# Fitting a helical minibinder to a Nannocystis PDZ protein

The target, a PDZ domain-containing protein from Nannocystis, poses a problem of mixed chemistry. Leucines and valines line a helix, while the neighbouring strands and loops set a phenylalanine and exposed backbone among basic side chains. A binder must cover the oily patches without stranding charges away from water.

Target sequence: MSARIILALSLLTACAEPNSGLDELRTRVAGLESQLKQAQVDIETLKGELEGARTLSKLLQDVGGAVTAETLRQPDPAMDLLDEPPETATEFSVARTLLAEDLLRQGRFVPAEKDGKLVGLKVFGIRNDSTLKAMGLKNGDVLLRVDGAPLESVESLPVILQALPQRDRISLDIERKTRPLTLTITVT

Starting binder, with two helices: SMSPEKRRARRAYGEARDDFLDNLEFVLMLISSGKIGEITMYDIEFLKDKLEESMAAHAAYQAA

Modelled complex:
């Protein structure tokens, strides 16, 4: 509520009314102040939501433009024909102290379903300097099993990850670009 | 006739590009499924970082 509006209403009240009418007007003013405060909160919430949407829209436009320009500026037939199998490392070594980190915070894990049935957890948001990356995971991987045990729910993931530092070897069965792959991590 | 250094740079660019595109696909999936409110500023900054990495890897490939 603007101090100028409050001051103006207070002056009008002081000039206008008998004692009982003055009390009623003060009650009405308090109610209006409450409604204005709520409207201001609602407006700030909507502004925040709009700013987020504008930021995302601008990011998507900038990204879309950059991808398009990259594709058009330098078409590379070797890149278009580059479907040679990548050299895929499947054996990794990770320090036990790194596995004790909060691995759940190092990526975004979302349910991966086939025919409405959970088959694993798809992971995104892995940074290059993360322990998840050091374990051999890449963004887009679907984690199917840990040490042969299927992931039964998203809720089981924290318990499974917390147990990893206690093992000498970890086996991850994943799907990468529709291909099955097993990552073997030696804990050092 | 491509040098070993240029082949490594090409692979690095392809991997950085794929990494960026996979993370972009996730954000676009959230938008298309009506879950835009689950997208955070961290997700946006992460995408920016991955785009910059892809562009730098591309420049390194072209210079190699």
């Amino acid at each position: 509520m603007s101090a100028r509006i409050i001051l103006a209403l207070s002056l009008l009240t002081a000039c206008a009314e008998p004692n009982s009418g003055l009390d009623e007007l003060r009650t009405r003013v308090a109610g209006l102040e409450s409604q204005l405060k709520q409207a201001q909160v609602d407006i700030e919430t909507l502004k925040g939501e709009l700013e987020g949407a504008r930021t995302l829209s601008k990011l998507l436009q900038d990204v879309g433009g950059a991808v398009t320009a990259e594709t058009l500026r330098q078409p590379d037939p070797a890149m278009d024909l580059l479907d040679e199998p990548p050299e895929t490392a499947t054996e990794f070594s990770v320090a036990r102290t790194l596995l004790a980190e909060d691995l759940l915070r190092q990526g975004r894990f979302v349910p991966a379903e086939k025919d409405g049935k959970l088959v694993g957890l798809k992971v995104f948001g892995i940074r290059n300097d993360s322990t998840l990356k050091a374990m051999g995971l890449k963004n887009g991987d679907v984690l199917l099993r840990v040490d042969g045990a299927p992931l039964e729910s998203v809720e089981s993931l924290p318990v499974i990850l917390q147990a990893l530092p206690q093992r000498d070897r970890i086996s991850l069965d994943i799907e990468r670009k529709t291909r099955p792959l097993t990552l073997t991590i030696t804990v050092t | 006739s491509m040098s070993p250094e240029k082949r490594r740079a090409r692979r690095a660019y392809g991997e950085a590009r794929d990494d960026f595109l996979d993370n972009l696909e996730f954000v676009l999936m959230l938008i298309s499924s009506g879950k835009i409110g689950e997208i955070t500023m961290y997700d946006i900054e992460f995408l920016k970082d991955k785009l910059e990495e892809s562009m730098a890897a591309h420049a390194a490939y072209q210079a190699a």

All structures and effects here come from a predictive model, and real binding may differ. Each mutant is compared with the template, the best binder so far. Substitutions are always in the binder.

## The target's helical face and its margins

The first mutant is Leu30Lys/Lys50Ser/Leu51Phe/Ser54Thr. Binder Leu51 rests on target Val63 and Ala66, Lys50 hydrogen-bonds to target Asn128, Leu30 grazes target Arg108, and Ser54 has no steady partner. Carrying these substitutions, the binder is essentially unchanged in predicted binding, so the template stays. The pose shifts and Phe51 adds contacts with target Leu59 and Asp62, perhaps offsetting the lost hydrogen bond.

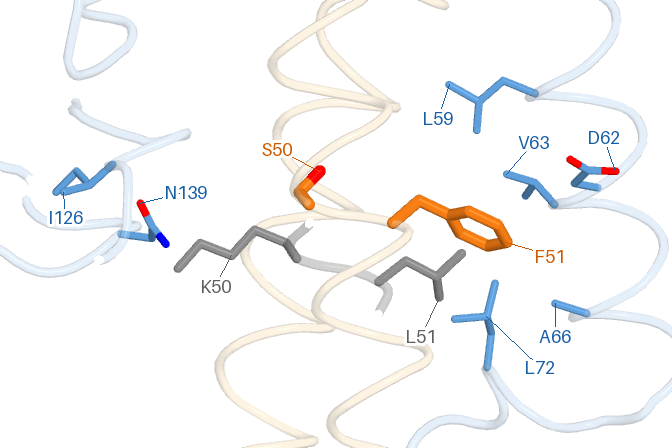
Leu51Phe and Lys50Ser near target Leu59, Asp62, Val63 and Ala66, with old side chains gray, new ones orange and target residues blue. Dashes in these pictures mark polar contacts in a single prediction; the text follows the consensus of the predictions, so the two can differ.

Tyr13Asn/Asp18Glu alters a hydrogen bond to target Glu70 and a salt bridge to target Lys177, respectively. This variant is expected to engage the target about as strongly as the template, which is kept. Both interactions disappear, so they may be dispensable, or offset by new backbone hydrogen bonds from binder Arg10 and Arg17.

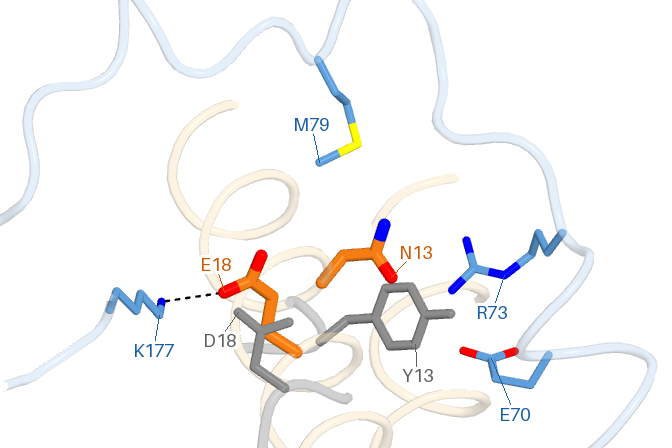
Tyr13Asn and Asp18Glu with target Glu70, Arg73, Met79 and Lys177.

Leu24Phe/Val27Trp enlarges a residue lying on target Val63 and another skimming target Leu56. The prediction is probably indistinguishable from the template, and neither is retained. The rings reach target Leu60 and Leu59, but covering more of this helix brings no evident net gain.

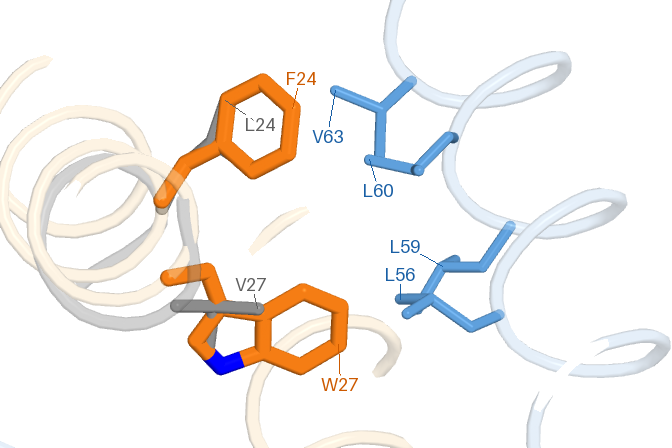
Leu24Phe and Val27Trp beside target Leu56, Leu59, Leu60 and Val63.

## Around target Phe124 and Arg127

In Asp22Tyr/Tyr42Glu, the aspartate only brushes target Phe124 and Asn139, while the old tyrosine hydrogen-bonds to target Arg127. The pair greatly boosts predicted affinity and becomes the template. Tyr22 lies against target Phe124, Asn139 and Gly140, and Glu42 has no steady partner. Binder Glu15 and Glu25 gain salt bridges to target Lys138 and Lys122. A ring plausibly suits this patch better than a carboxylate, though neither substitution is tested alone.

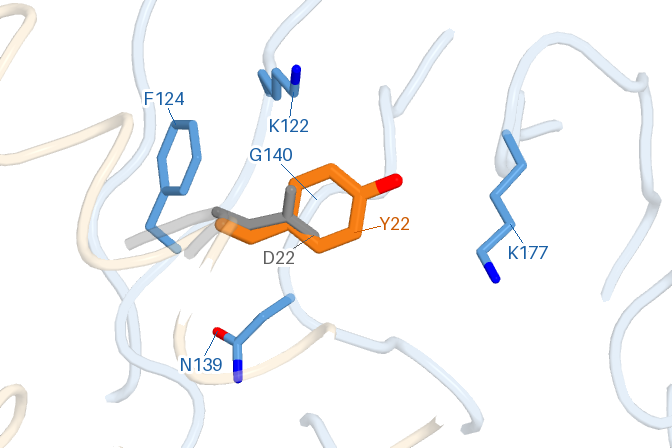
Asp22Tyr with target Lys122, Phe124, Asn139, Gly140 and Lys177.

Arg17Gln/Glu53Pro replaces light contacts with target Met79 and Asn128, respectively. In the model it seems to hurt binding badly, and is discarded. Both contacts vanish, as does binder Lys50's hydrogen bond to target Asn128. Proline lacks an amide hydrogen and may disrupt the second helix.

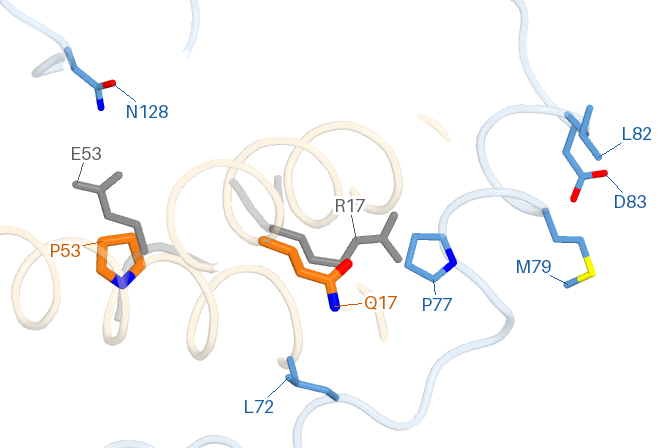
Arg17Gln and Glu53Pro with target residues including Met79, Leu82 and Asn128.

Tyr22Thr/Asn23Tyr/Tyr61Leu changes the ring on target Phe124, a hydrogen bond to the target's Gly125 backbone, and a faint contact with target Asp76. With these, predicted binding is impaired, and the template stands. The pose moves, losing the backbone bond and the bridges to target Lys122 and Lys138. Tyr23 reaches target Phe124 but apparently cannot compensate.

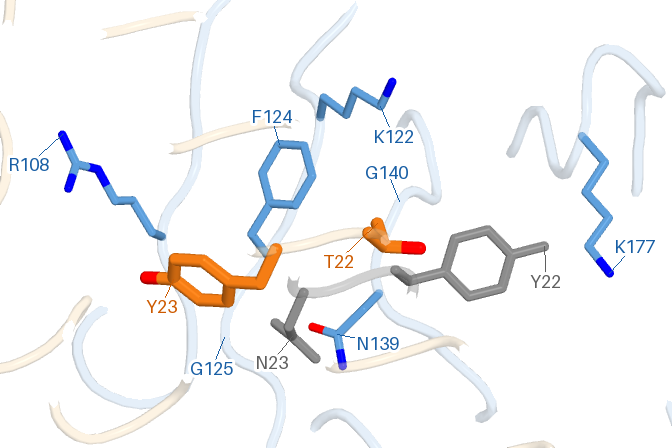
Tyr22Thr and Asn23Tyr near target Phe124, Gly125, Asn139 and Gly140.

Next is Asn23Ile/Leu24Ile/Phe46Ile/His58Lys. Binder Asn23 bonds to target Gly125, Leu24 grazes target Val63, Phe46 covers target Gly125 through Arg127, and His58 bonds to target Arg73. The variant is predicted to engage far less strongly and is dropped. Both hydrogen bonds go, and Ile46 misses target Ile126. Isoleucine cannot replace Asn23's side-chain bond to the backbone, one likely cost among several.

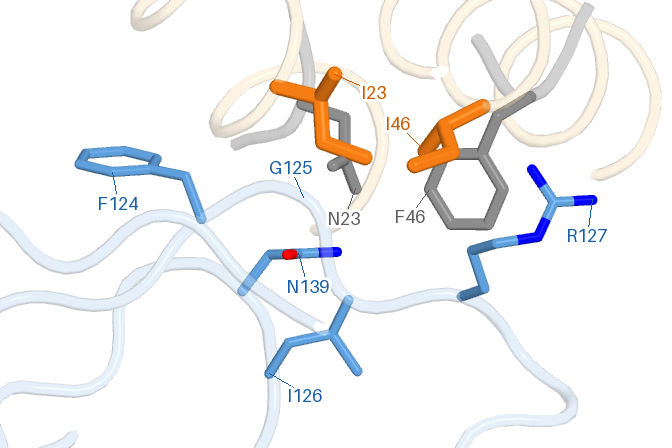
Phe46Ile and Asn23Ile along target Phe124 through Arg127, and Asn139.

In Phe26Leu/Val27Ile/Asp49Glu, only the phenylalanine starts with steady contacts, on target Arg108, Val110 and Phe124. The mutant is predicted to be tighter and becomes the template. Leu26 keeps only target Phe124 and Ile27 has no steady partner, but Glu49 forms a salt bridge with target Arg127. Glutamate's extra reach may explain the gain.

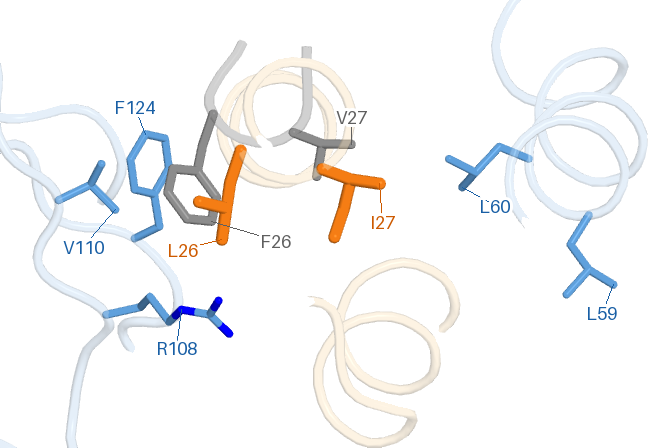
Phe26Leu and Val27Ile with target Leu59, Leu60, Arg108, Val110 and Phe124.

## The binder's first helix and its neighbours

Arg10Pro/Glu15Lys replaces a residue resting on target Met79 and one now only brushing target Lys138. The pair severely compromises predicted affinity and is rejected. Pro10 makes only glancing contacts and Lys15 no steady ones. Helix distortion and repulsion from target Lys138 are both possible causes.

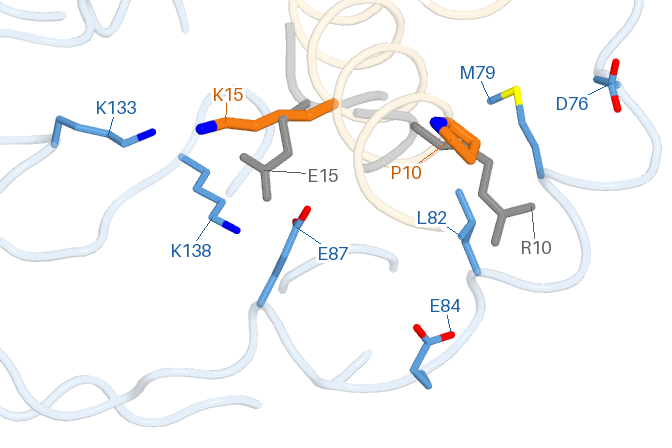
Arg10Pro and Glu15Lys with target residues including Met79, Leu82 and Lys138.

Tyr13Val/Asp18Ser/Glu45Val/Leu51Val changes, in order, the partners of target Glu70 and Lys177, a free glutamate, and a leucine on target Val63. It appears to hurt modelled binding, so the template remains. Both polar links go, and Val51 moves to target Ala66, Val67 and Glu70. Those links were lost harmlessly before, so suspicion falls partly on valine's modest helix propensity.

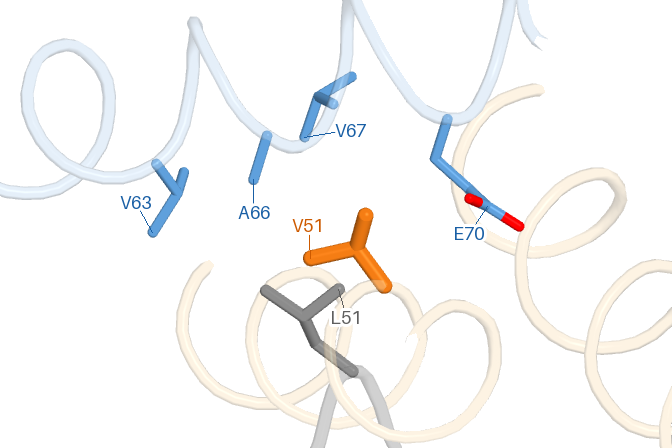
Leu51Val beside target Val63, Ala66, Val67 and Glu70.

Arg11Glu/Glu15Pro alters marginal contacts with target Glu87 and Lys138, respectively. Predicted binding is about unchanged, and the template is kept. Neither new residue has a steady partner. These positions seem to contribute little here, and even proline is tolerated at 15.

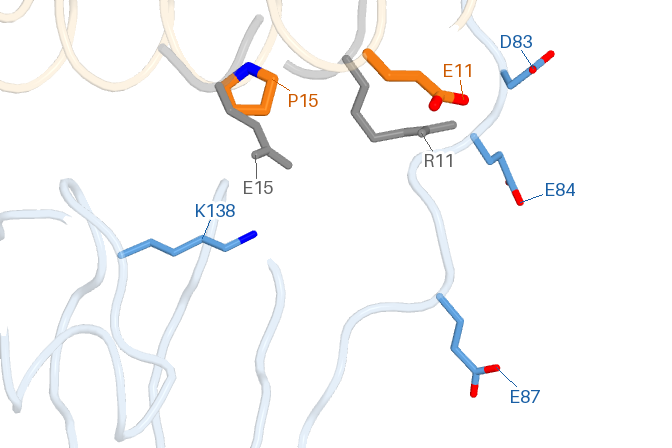
Arg11Glu and Glu15Pro with target Asp83, Glu84, Glu87 and Lys138.

In Gly14Glu/Leu26Phe, the glycine skims target Met79 and the leucine sits on target Phe124. This variant is expected to bind less strongly and is set aside. Phe26 regains target Arg108 and Val110, but Glu14 finds no partner and binder Arg10 leaves target Met79. The added glutamate may unsettle that region.

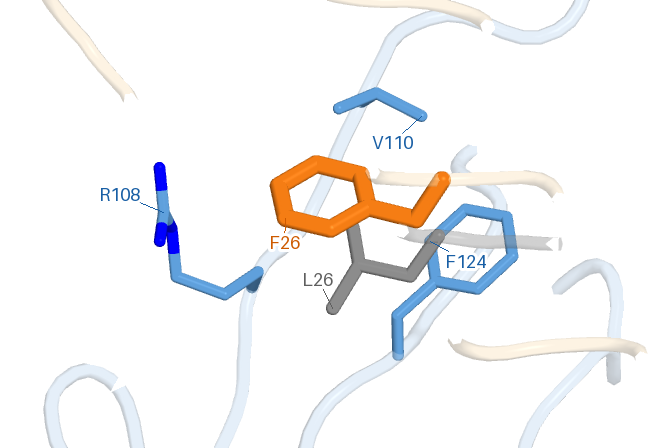
Leu26Phe against target Arg108, Val110 and Phe124.

Leu26Ile/Met55His changes that same leucine and a methionine with no steady contact. The model marks it as much looser, and it is not kept. Ile26 touches target Lys122 and Phe124, His55 grazes target Ala66, and binder His58 stops packing on target Arg73. These contacts do not explain so large a drop.

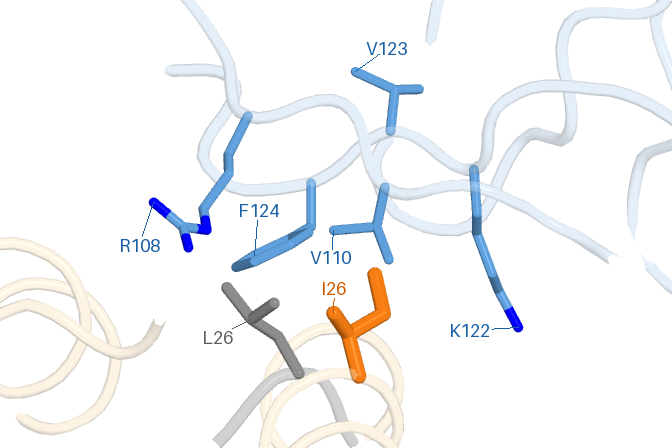
Leu26Ile with target Arg108, Val110 and Lys122 through Phe124.

Tyr13Glu/Glu25Ala replaces a hydrogen bond to target Glu70 and a salt bridge to target Lys122. It lowers predicted affinity, leaving the template in place. Glu13 pairs with target Arg73, while Ala25 has no steady contact. Since Tyr13 was replaced before without net loss, the missing Lys122 bridge is a reasonable suspect.

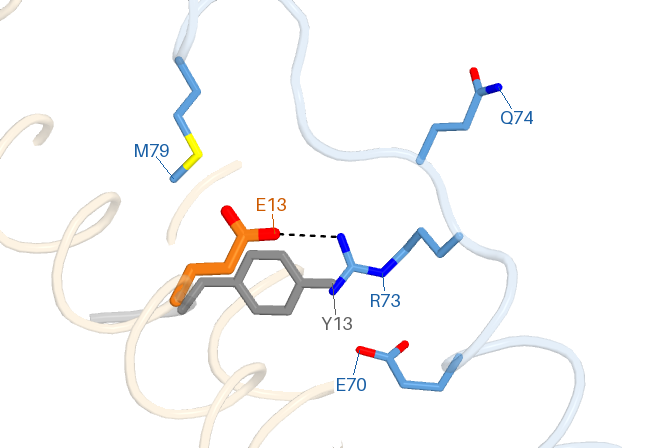
Tyr13Glu near target Glu70, Arg73, Gln74 and Met79.

## The binder's second helix

Leu26Phe/Glu42Phe/Phe46Val/Ser54Phe comes next. Binder Leu26 touches target Phe124, Glu42 is free, Phe46 rests on target Gly125 and Arg127, and Ser54 bonds to target Glu70. The combination seems to help modelled binding and becomes the template. In a shifted pose, Phe26 again spans target Arg108, Val110 and Phe124, and Phe42 covers target Gly107 and Gly125. Val46 keeps its predecessor's partners, while Phe54 has none. Glycines leave backbone exposed for a ring to lie on, and the smaller Val46 may make room.

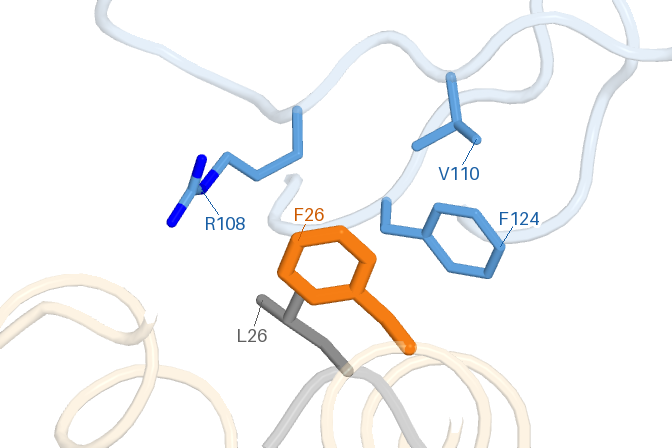
Leu26Phe with target Arg108, Val110 and Phe124.

Arg11Glu/Glu15Arg/Ile44Glu/Tyr61Phe changes, in order, contacts with target Pro86, Lys138, the Thr55/Leu56/Leu59 patch, and Asp76. Carrying these, the binder is greatly impaired in predicted binding, and the template stays. The Lys138 salt bridge breaks and binder Phe42 leaves both target glycines. Glu44 sits against the target's two leucines, where shedding water from a charge is probably costly.

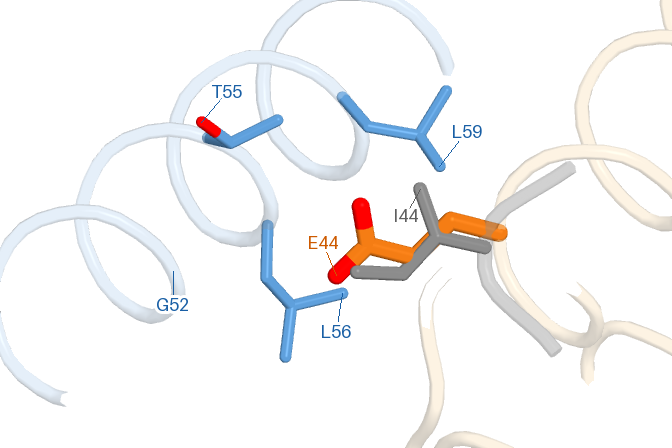
Ile44Glu beside target Gly52, Thr55, Leu56 and Leu59.

Leu24Val/Gly37Lys/Glu49Asp/Glu53Asp alters a leucine on target Val63, a free loop glycine, and the partners of target Arg127 and Asn128. The variant is predicted to engage far less strongly and is rejected. Both aspartates keep their partners, but Val24 loses contact and binder Phe42 again leaves the glycines. Shorter side chains or an altered loop may disturb the packing.

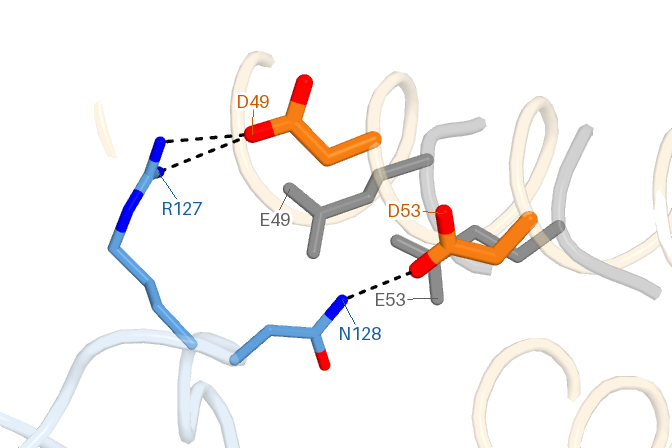
Glu49Asp and Glu53Asp with target Arg127 and Asn128.

## What this target wants

The best design carries Asp22Tyr/Val27Ile/Tyr42Phe/Phe46Val/Asp49Glu/Ser54Phe relative to the start. It is predicted to bind far better, with a confidently modelled interface.

Its sequence: SMSPEKRRARRAYGEARDDFLYNLEFILMLISSGKIGEITMFDIEVLKEKLEEFMAAHAAYQAA

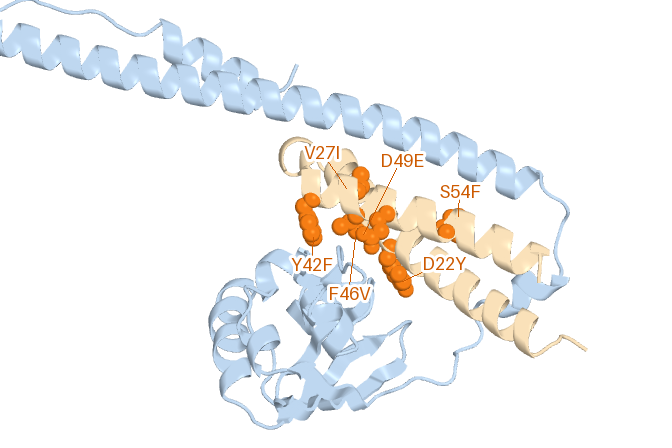
The whole final complex, target pale blue and binder pale orange, with side chains that differ from the start as orange spheres.

Because substitutions came in groups, individual credit is inferred. The predictions favor rings at binder position 22, over target Phe124 and Gly140, and at 42, over target Gly107 and Gly125, alongside Val46. Position 26 takes phenylalanine or leucine, depending on context. Binder Leu24, Ile44, Leu47 and Leu51 supply the aliphatic cover for the target's helix, where the larger rings tried add no net benefit.

Around that core, the predictions favor binder Asn23 bonding to the target's Gly125 backbone, and glutamates at 25, 49 and 53 facing target Lys122, Arg127 and Asn128. They argue against a charge at binder position 44, basic residues at 15, proline at 10 or 53, and β-branched replacements for Leu24 or Leu51.